Scientist: The surface this nanobody covers on the Flavobacterium lumazine-binding protein takes in loops, strands and part of a helix. Both chains are numbered sequentially, with no antibody numbering scheme.

The target is MEQHEKIRNAVTEFIKAGDNSDTEKLSGILHPNFKNTQHGFFENKGVVIFDKQEYIALVAAKTFGGNPRTLEIVQLDHVGSIAMVKALLKSSKLSFTSFISLVMDENNEWTVIGNFPHITTVS

The starting binder is QVQLQESGGGLVQAGGSLRLSCAASGSTDNIIRMGWYRQAPGKEREFVAGIIYTGITSYADSVKGRFTISRDNAKNTVYLQMNSLKPEDTAVYYCAVLARSNDGEVLPYEAIPDYWGQGTQVTVSS

Predicted complex (target, then binder):
């Protein structure tokens, strides 16, 4: 299978797992060293970083995810065992411009190791 | 509907400590986040500290390092340990709760608490 298609599939599965609150699937696609980095979280206006366990907990609580989002991959850069995807996502209330980083693991499977969203409300 | 009961306020000298408590009752299954806000005379209500039910905390810059928010998983109760108190900390402290909406989507950037306690006075004398 073409590596670009595998990368797109990994991103799609990452987004679907969050949208469906499927924390077991999410745990399987996230690299152990996964970080979600964002500006702002509730009253905190600065940079906030969540590790894999924290991110999964936020999805379990439906603080993140839990609603369907449209996904458009607008850029995909792949070099060897690393990749970066720029994605546009939209839910009923939120709009995302996200940089999603991936690495190939020891089993030649693409894992999501970083999510860097810019989040705005749809008004 | 959620009911909030604050306690632990009072008068304390600068440099002292107080521990505030807030117990939530009623429809508590939908609580996403509990937190503390404060309002000094003539000022706007401001955020102090918050905790989501998974344990992630946040603090206003003015209290970071001096205040600690924690929760009791079994009792739907949050605590605010306030150390090294300053006269500028004098305010009415309100417990507040954000509940999950029916559609399951929380708006972190615009999250306004759904339920508020009656407040407890904290006065720090110089």
């Amino acid at each position: 299978m073409e590596q670009h298609e595998k990368i797109r599939n990994a991103v799609t599965e990452f987004i679907k797992a969050g949208d469906n609150s499927d924390t077991e699937k999410l745990s399987g696609i996230l690299h152990p060293n996964f970080k979600n980095t964002q500006h702002g979280f509730f009253e905190n206006k600065g940079v906030v970083i969540f590790d894999k366990q924290e991110y999964i907990a936020l999805v379990a609580a439906k603080t993140f995810g839990g609603n369907p989002r449209t996904l458009e991959i607008v850029q995909l850069d792949h070099v060897g065992s690393i990749a970066m995807v720029k994605a546009l996502l939209k839910s009923s209330k939120l709009s995302f411009t996200s940089f999603i980083s991936l690495v190939m693991d020891e089993n030649n499977e693409w894992t999501v190791i970083g999510n860097f969203p810019h989040i705005t409300t749809v008004s | 509907q959620v009911q909030l009961q604050e306690s632990g306020g009072g008068l304390v000298q600068a440099g002292g400590s107080l521990r505030l408590s807030c117990a939530a009752s009623g429809s508590t299954d939908n609580i996403i986040r509990m937190g503390w806000y404060r309002q000094a005379p003539g000022k706007e209500r401001e955020f102090v500290a918050g905790i989501i039910y998974t344990g992630i905390t946040s603090y206003a810059d003015s209290v970071k390092g001096r205040f600690t928010i924690s929760r009791d998983n079994a009792k739907n109760t949050v605590y605010l340990q306030m150390n090294s108190l300053k006269p500028e900390d004098t305010a009415v402290y309100y417990c507040a709760v954000l509940a999950r909406s029916n559609d399951g989507e929380v708006l972190p950037y615009e999250a306004i608490p759904d339920y508020w306690g009656q407040g407890t006075q904290v006065t720090v004398s110089s």

Colleague: Every structure and outcome here is computed, and none comes from measurement. The starting binder is our first reference, and its placement on the target is uncertain.

Scientist: What is the expected affinity change for R100F+P108L, both in CDR3?

Colleague: A decrease. Both new side chains are hydrophobic, but the binder still has no reliable placement, so contacts cannot explain it.

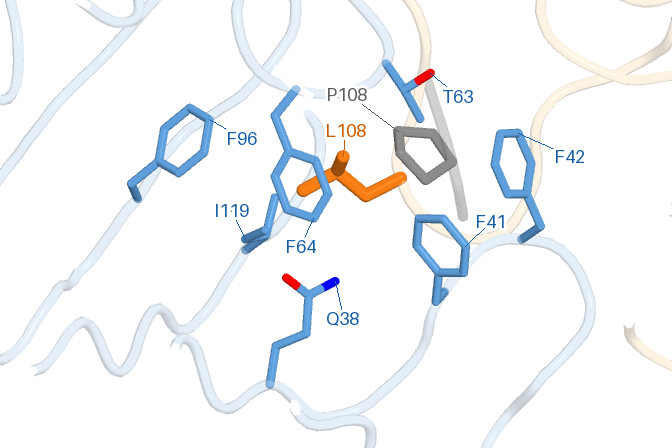
P108L near target Phe41, Phe42 and Phe64, with the old side chain gray, the new one orange and the target blue. Dashes in these pictures mark polar contacts in a single prediction; the description keeps to bonds found in a majority of the models.

Scientist: Does T54F+I56T+R100Y leave predicted binding unchanged?

Colleague: No, it goes down. CDR2 and CDR3 each gain an aromatic ring, but the pose remains too uncertain to interpret.

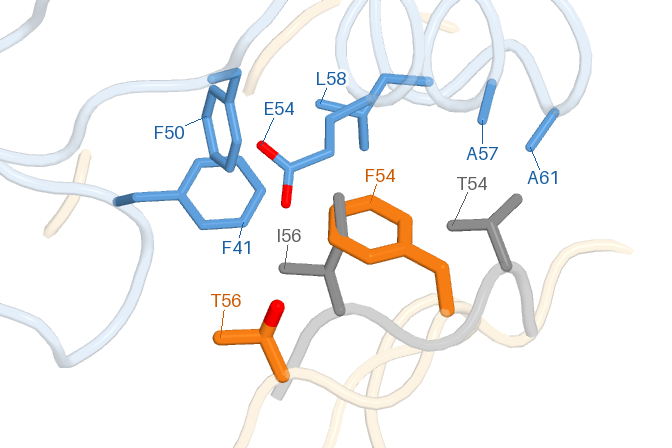
T54F and I56T near target Phe50, Ala57 and Leu58.

Scientist: Is predicted binding gained or reduced with T54V+L107N?

Colleague: Gained, and this becomes the reference. A credible pose appears, with binder Val54 against target Ala57 and binder Asn107 against target Leu94. Replacing a hydroxyl with a methyl may suit that nonpolar helix face, though either change could be responsible.

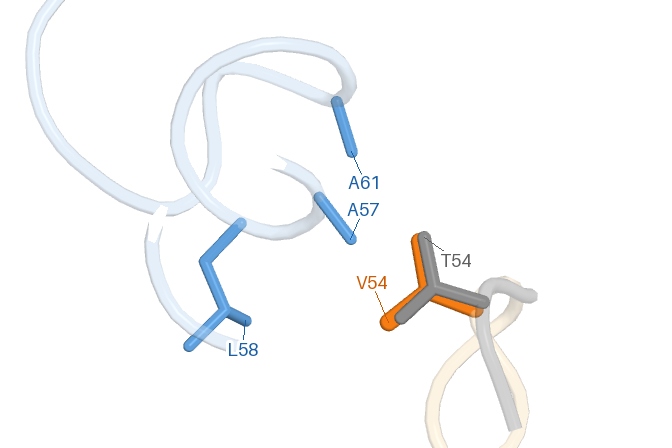
T54V beside target Ala57, Leu58 and Ala61.

Scientist: What affinity change is expected for I52P+R100L?

Colleague: None to speak of, so the reference stays. Binder Ile52 rests on target Phe41 and Phe42, while proline only grazes Phe41. Leucine loses binder Arg100's hydrogen bonds to the backbone of target Ala61 and Lys62. The thinner contacts don't explain the even result.

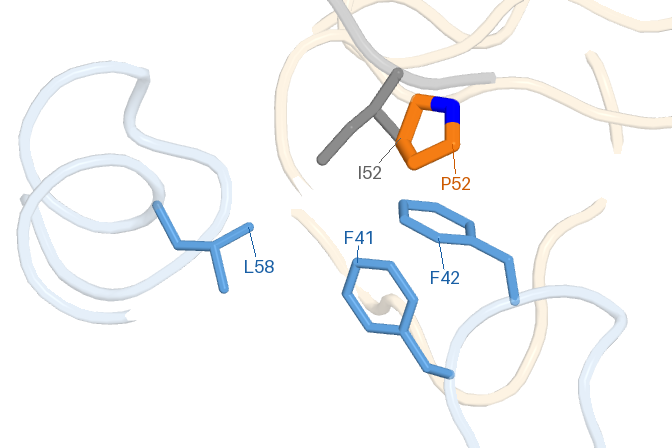
I52P beside target Phe41 and Phe42.

Scientist: Does R33W+S58N+Y109Q leave predicted binding where it is?

Colleague: No, it rises, giving a new reference. In CDR1, Trp33 gives up arginine's salt bridge to target Glu43 but lies against both Phe42 and Glu43. Binder Asn58 hydrogen-bonds to target Asn44, which serine only brushes. Binder Gln109 keeps tyrosine's contact with target Ile119 and adds hydrogen bonds to the backbone of Pro117 and Ile119. Binder Asn107 now bonds to that strand too. An amide suits exposed backbone, but no single change can take the credit.

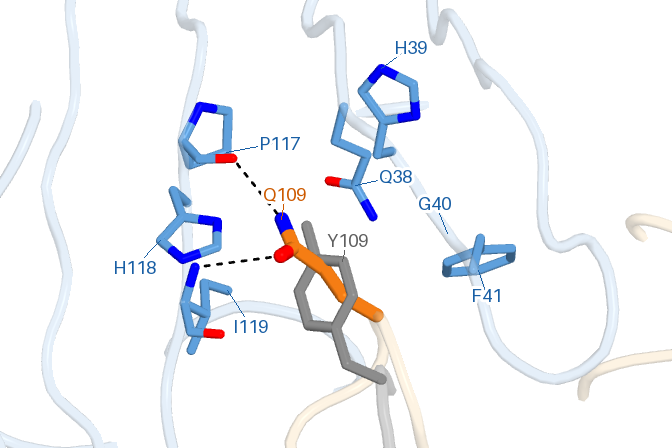
Y109Q among target Gln38, Pro117 and Ile119.

Scientist: Is binding predicted to be gained or reduced with V54L+I112V?

Colleague: Reduced. Leucine sits more firmly on target Ala57 and Ala61 but leaves Leu58, which valine touches lightly. Binder residue 112 loses its faint contact with target Glu43, and binder Glu110 its hydrogen bond to target Thr121. The cost could lie with either change.

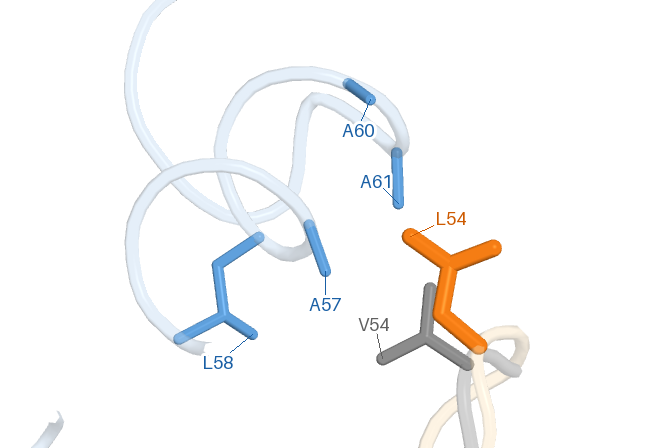
V54L beside target Ala57, Leu58 and Ala61.

Scientist: What is the expected effect of I112L alone?

Colleague: A decrease. Both isomers just skim target Glu43, but binder Ile56 leaves target Phe50, and binder Arg100 loses its bond to the target's Lys62 backbone. The effect may be indirect, through the shape of CDR3.

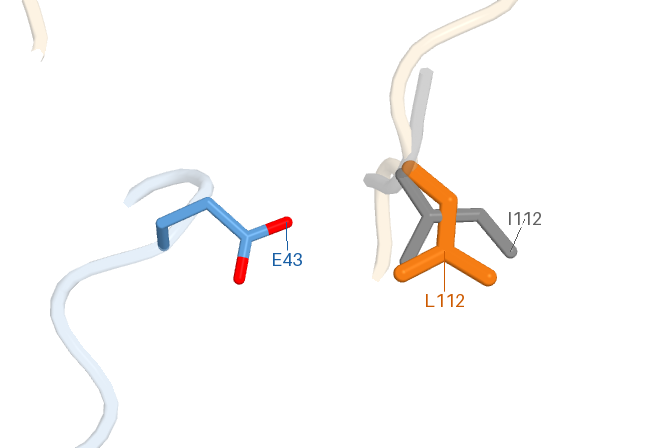
I112L near target Glu43.

Scientist: Does Q109E leave modelled binding unchanged?

Colleague: Yes, roughly, and the reference stays. Glutamate lacks the amide's hydrogen donor and loses the bonds to target Pro117 and Ile119, keeping only contact with Gly40. New contacts elsewhere, such as binder Tyr53 with target Ala61, may compensate.

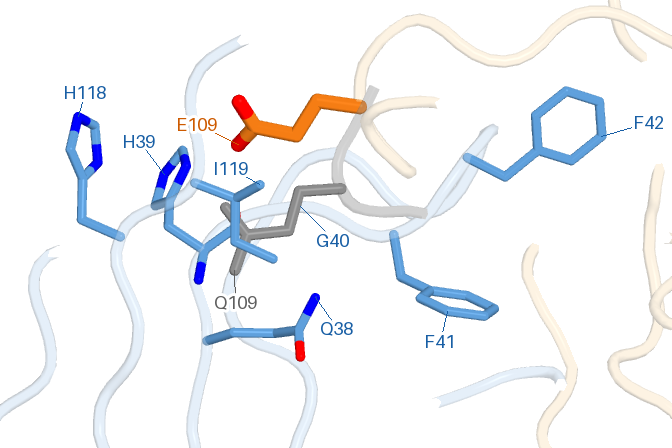
Q109E near target Gln38, Gly40 and Ile119.

Scientist: Does V54T+V106A gain or reduce predicted binding?

Colleague: It reduces it. Binder Thr54 contacts target Leu58 but puts a hydroxyl back by the nonpolar helix face. Binder Ala106 loses valine's light touch on target Phe42, and binder Ile52 leaves that ring too. Less hydrophobic cover is a plausible cause, with neither change isolated.

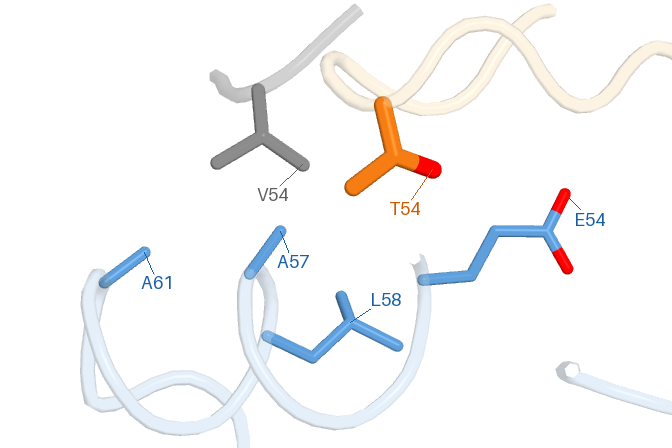
V54T beside target Ala57, Leu58 and Ala61.

Scientist: What affinity change is expected from W33R+N107D?

Colleague: A decrease. Binder Arg33 still meets target Phe42, but its earlier salt bridge to Glu43 does not return. Binder Asp107 trades the bond to the target's Ile119 backbone for one to Thr121, and binder Gln109 loses its bond to target Pro117. Poorer pairing with that strand may contribute.

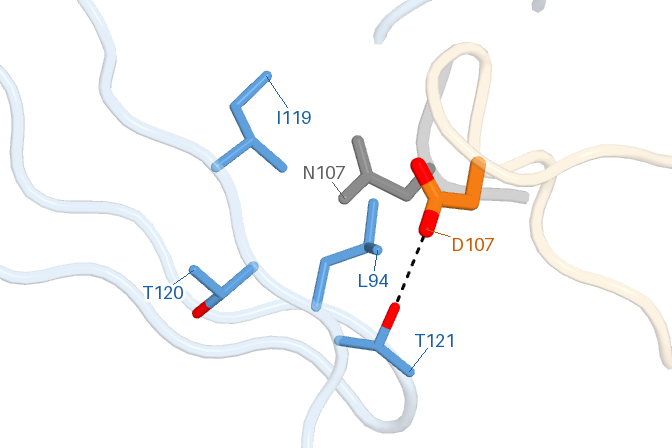
N107D near target Leu94, Ile119 and Thr121.

Scientist: Does I52V leave predicted binding unchanged?

Colleague: No, it goes up, and this is the new reference. Valine meets target Phe41 and Phe42 just as isoleucine does, so the contacts don't show why. The smaller branched side chain may fit more easily.

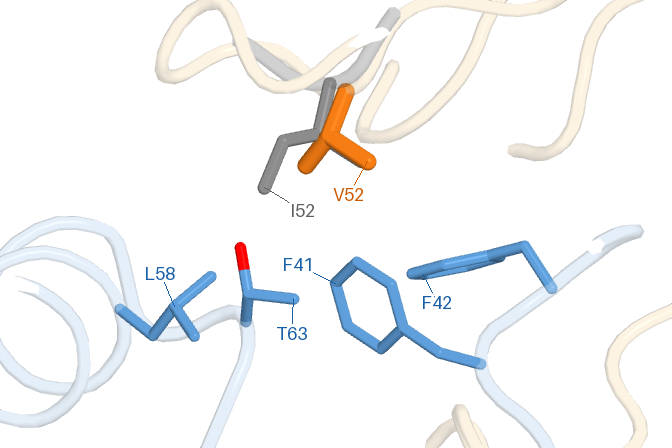
I52V beside target Phe41 and Phe42.

Scientist: Is modelled binding gained or reduced with L98V+P108V?

Colleague: Gained, and both changes carry forward. Binder residue 98 still rests on target Phe42. Binder residue 108 still nestles among target Phe41, Phe42 and Phe64, with a backbone-to-backbone hydrogen bond to Phe42. The partners are the same, so a better fit is only a guess.

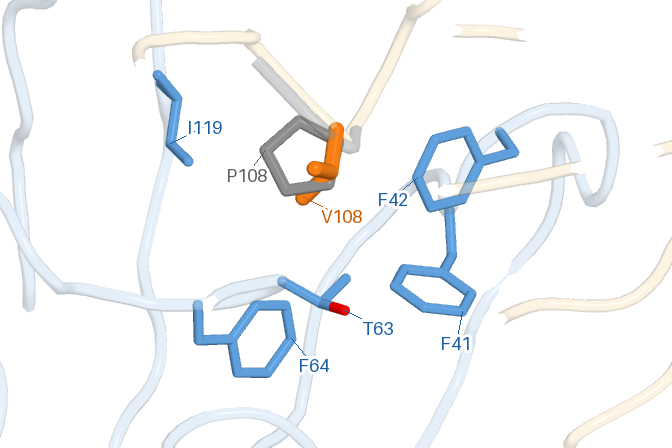
P108V among target Phe41, Phe42 and Phe64.

Scientist: What is the expected affinity change for W33Y+S101D?

Colleague: Little or none, so the reference holds. Binder Tyr33 keeps target Phe42 but loses Glu43. Binder Asp101 forms a salt bridge with target Lys93, which serine hardly reaches. The two effects may cancel.

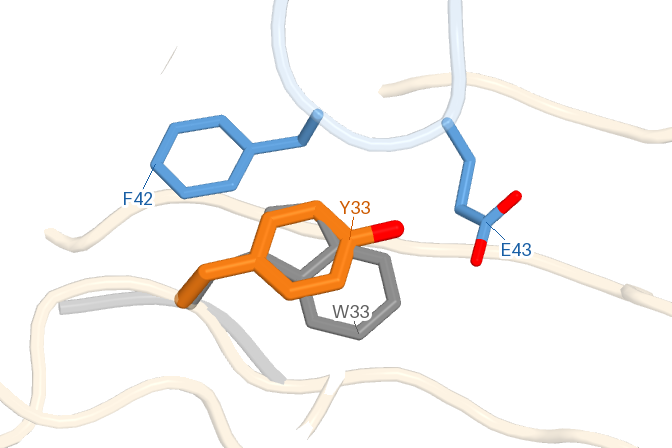
W33Y beside target Phe42 and Glu43.

Scientist: Does N58E leave predicted binding as it is?

Colleague: No, it falls. Asparagine lies against target Asn44, whereas glutamate bonds to the backbone of Glu43 and Asn44. That brings like charges close, which may be costly. Binder Asn107 and Gln109 also lose their respective bonds to target Ile119 and Pro117.

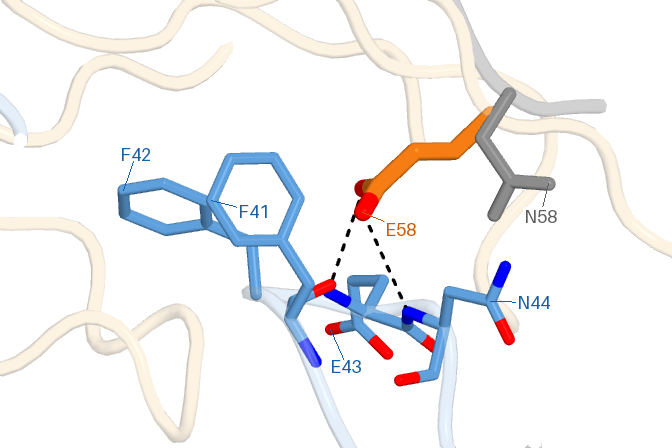
N58E beside target Glu43 and Asn44.

Scientist: Is predicted binding gained or reduced with V108G?

Colleague: Reduced. The backbone bond to target Phe42 survives, but the side-chain contacts with Phe41, Phe42 and Phe64 vanish. Glycine probably leaves that aromatic cluster unfilled and loosens the loop.

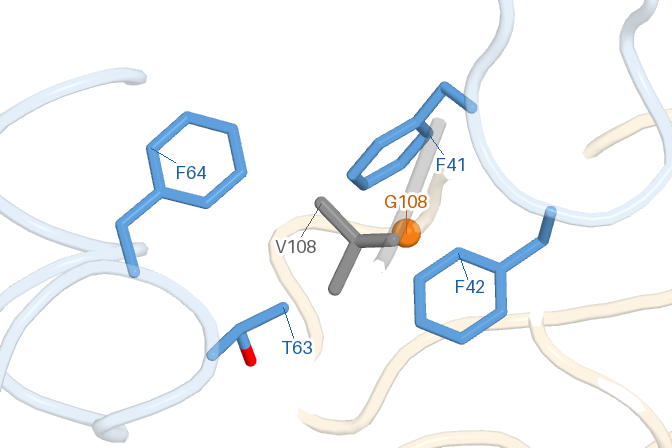
V108G among target Phe41, Phe42 and Phe64.

Scientist: What affinity change is expected for N107W?

Colleague: A large decrease. Tryptophan spreads over target Leu94, Ile119, Thr120 and Thr121, but asparagine's backbone bond to Ile119 goes, as do binder Gln109's bonds to target Pro117 and Ile119. The added bulk seems to disrupt pairing along the strand.

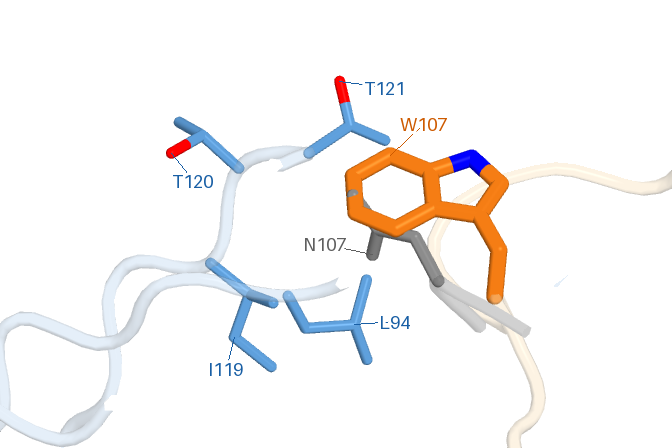
N107W against target Leu94, Ile119, Thr120 and Thr121.

Scientist: Does G104T leave modelled binding unchanged?

Colleague: Essentially, yes, and the reference stays. Glycine only brushes target Asn67, and threonine makes no lasting contact. Binder Arg100 picks up hydrogen bonds to target Gly65 and Asn67 without evident benefit.

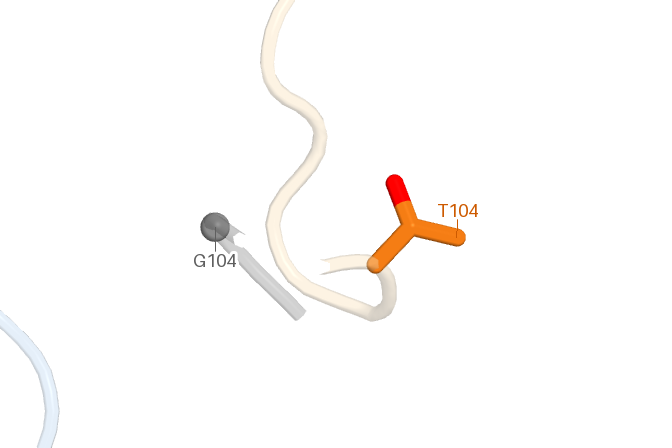
G104T, with the old binder laid onto the new pose and no target residue close enough to draw.

Scientist: Is predicted binding gained or reduced with V52F+E105Q?

Colleague: Sharply reduced. Binder Phe52 keeps target Phe41 and Phe42 and reaches Thr63, but binder Val54 and Ile56 lose target Leu58 and Phe50 respectively, suggesting crowding. Binder Glu105 hydrogen-bonds to target Ser91 and Ser92 and the backbone of Lys93 and Leu94. Glutamine loses all those bonds, perhaps because that loop suits a carboxylate. Either change could dominate.

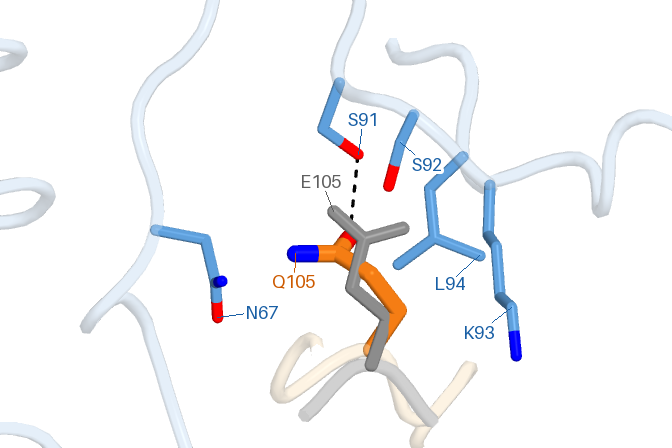
E105Q beside target Ser91, Ser92, Lys93 and Leu94.

Scientist: Which design is best overall?

Colleague: The one combining R33W+I52V+T54V+S58N+L98V+L107N+P108V+Y109Q. It has a confident modelled interface and is predicted to bind far better than the start.

Its sequence is QVQLQESGGGLVQAGGSLRLSCAASGSTDNIIWMGWYRQAPGKEREFVAGIVYVGITNYADSVKGRFTISRDNAKNTVYLQMNSLKPEDTAVYYCAVVARSNDGEVNVQEAIPDYWGQGTQVTVSS

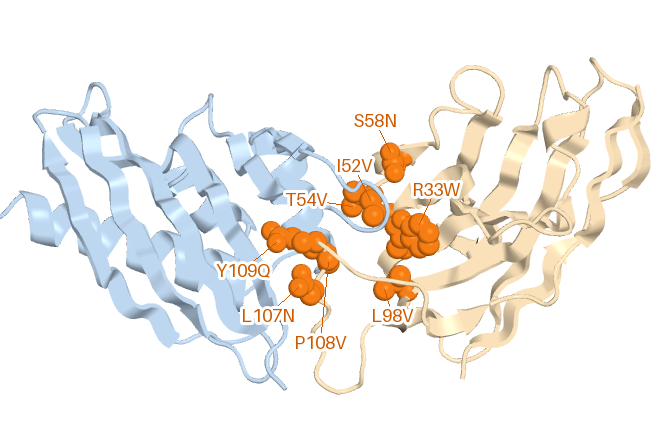
The final complex, with the target pale blue, the binder pale orange and side chains that differ from the start as orange spheres.

Scientist: What does this target want from a binder?

Colleague: The predictions favor compact hydrophobic side chains around target Phe41, Phe42 and Phe64, supplied by binder Val52, Val98 and Val108, with an aromatic residue at 33 alongside. Binder Val54 and Ile56 cover the nonpolar patch at target Phe50, Ala57 and Leu58.

Around that core they favor polar partners: binder Asn107 and Gln109 for the target backbone at Pro117 and Ile119, though glutamate is tolerated at 109; binder Glu105 for the target loop from Ser91 to Leu94; and a neutral Asn58 beside target Asn44.

They disfavor glycine at binder position 108, tryptophan at 107, glutamate at 58 and leucine at 112. Phenylalanine at 52 and glutamine at 105 are also suspect, although they appear only together.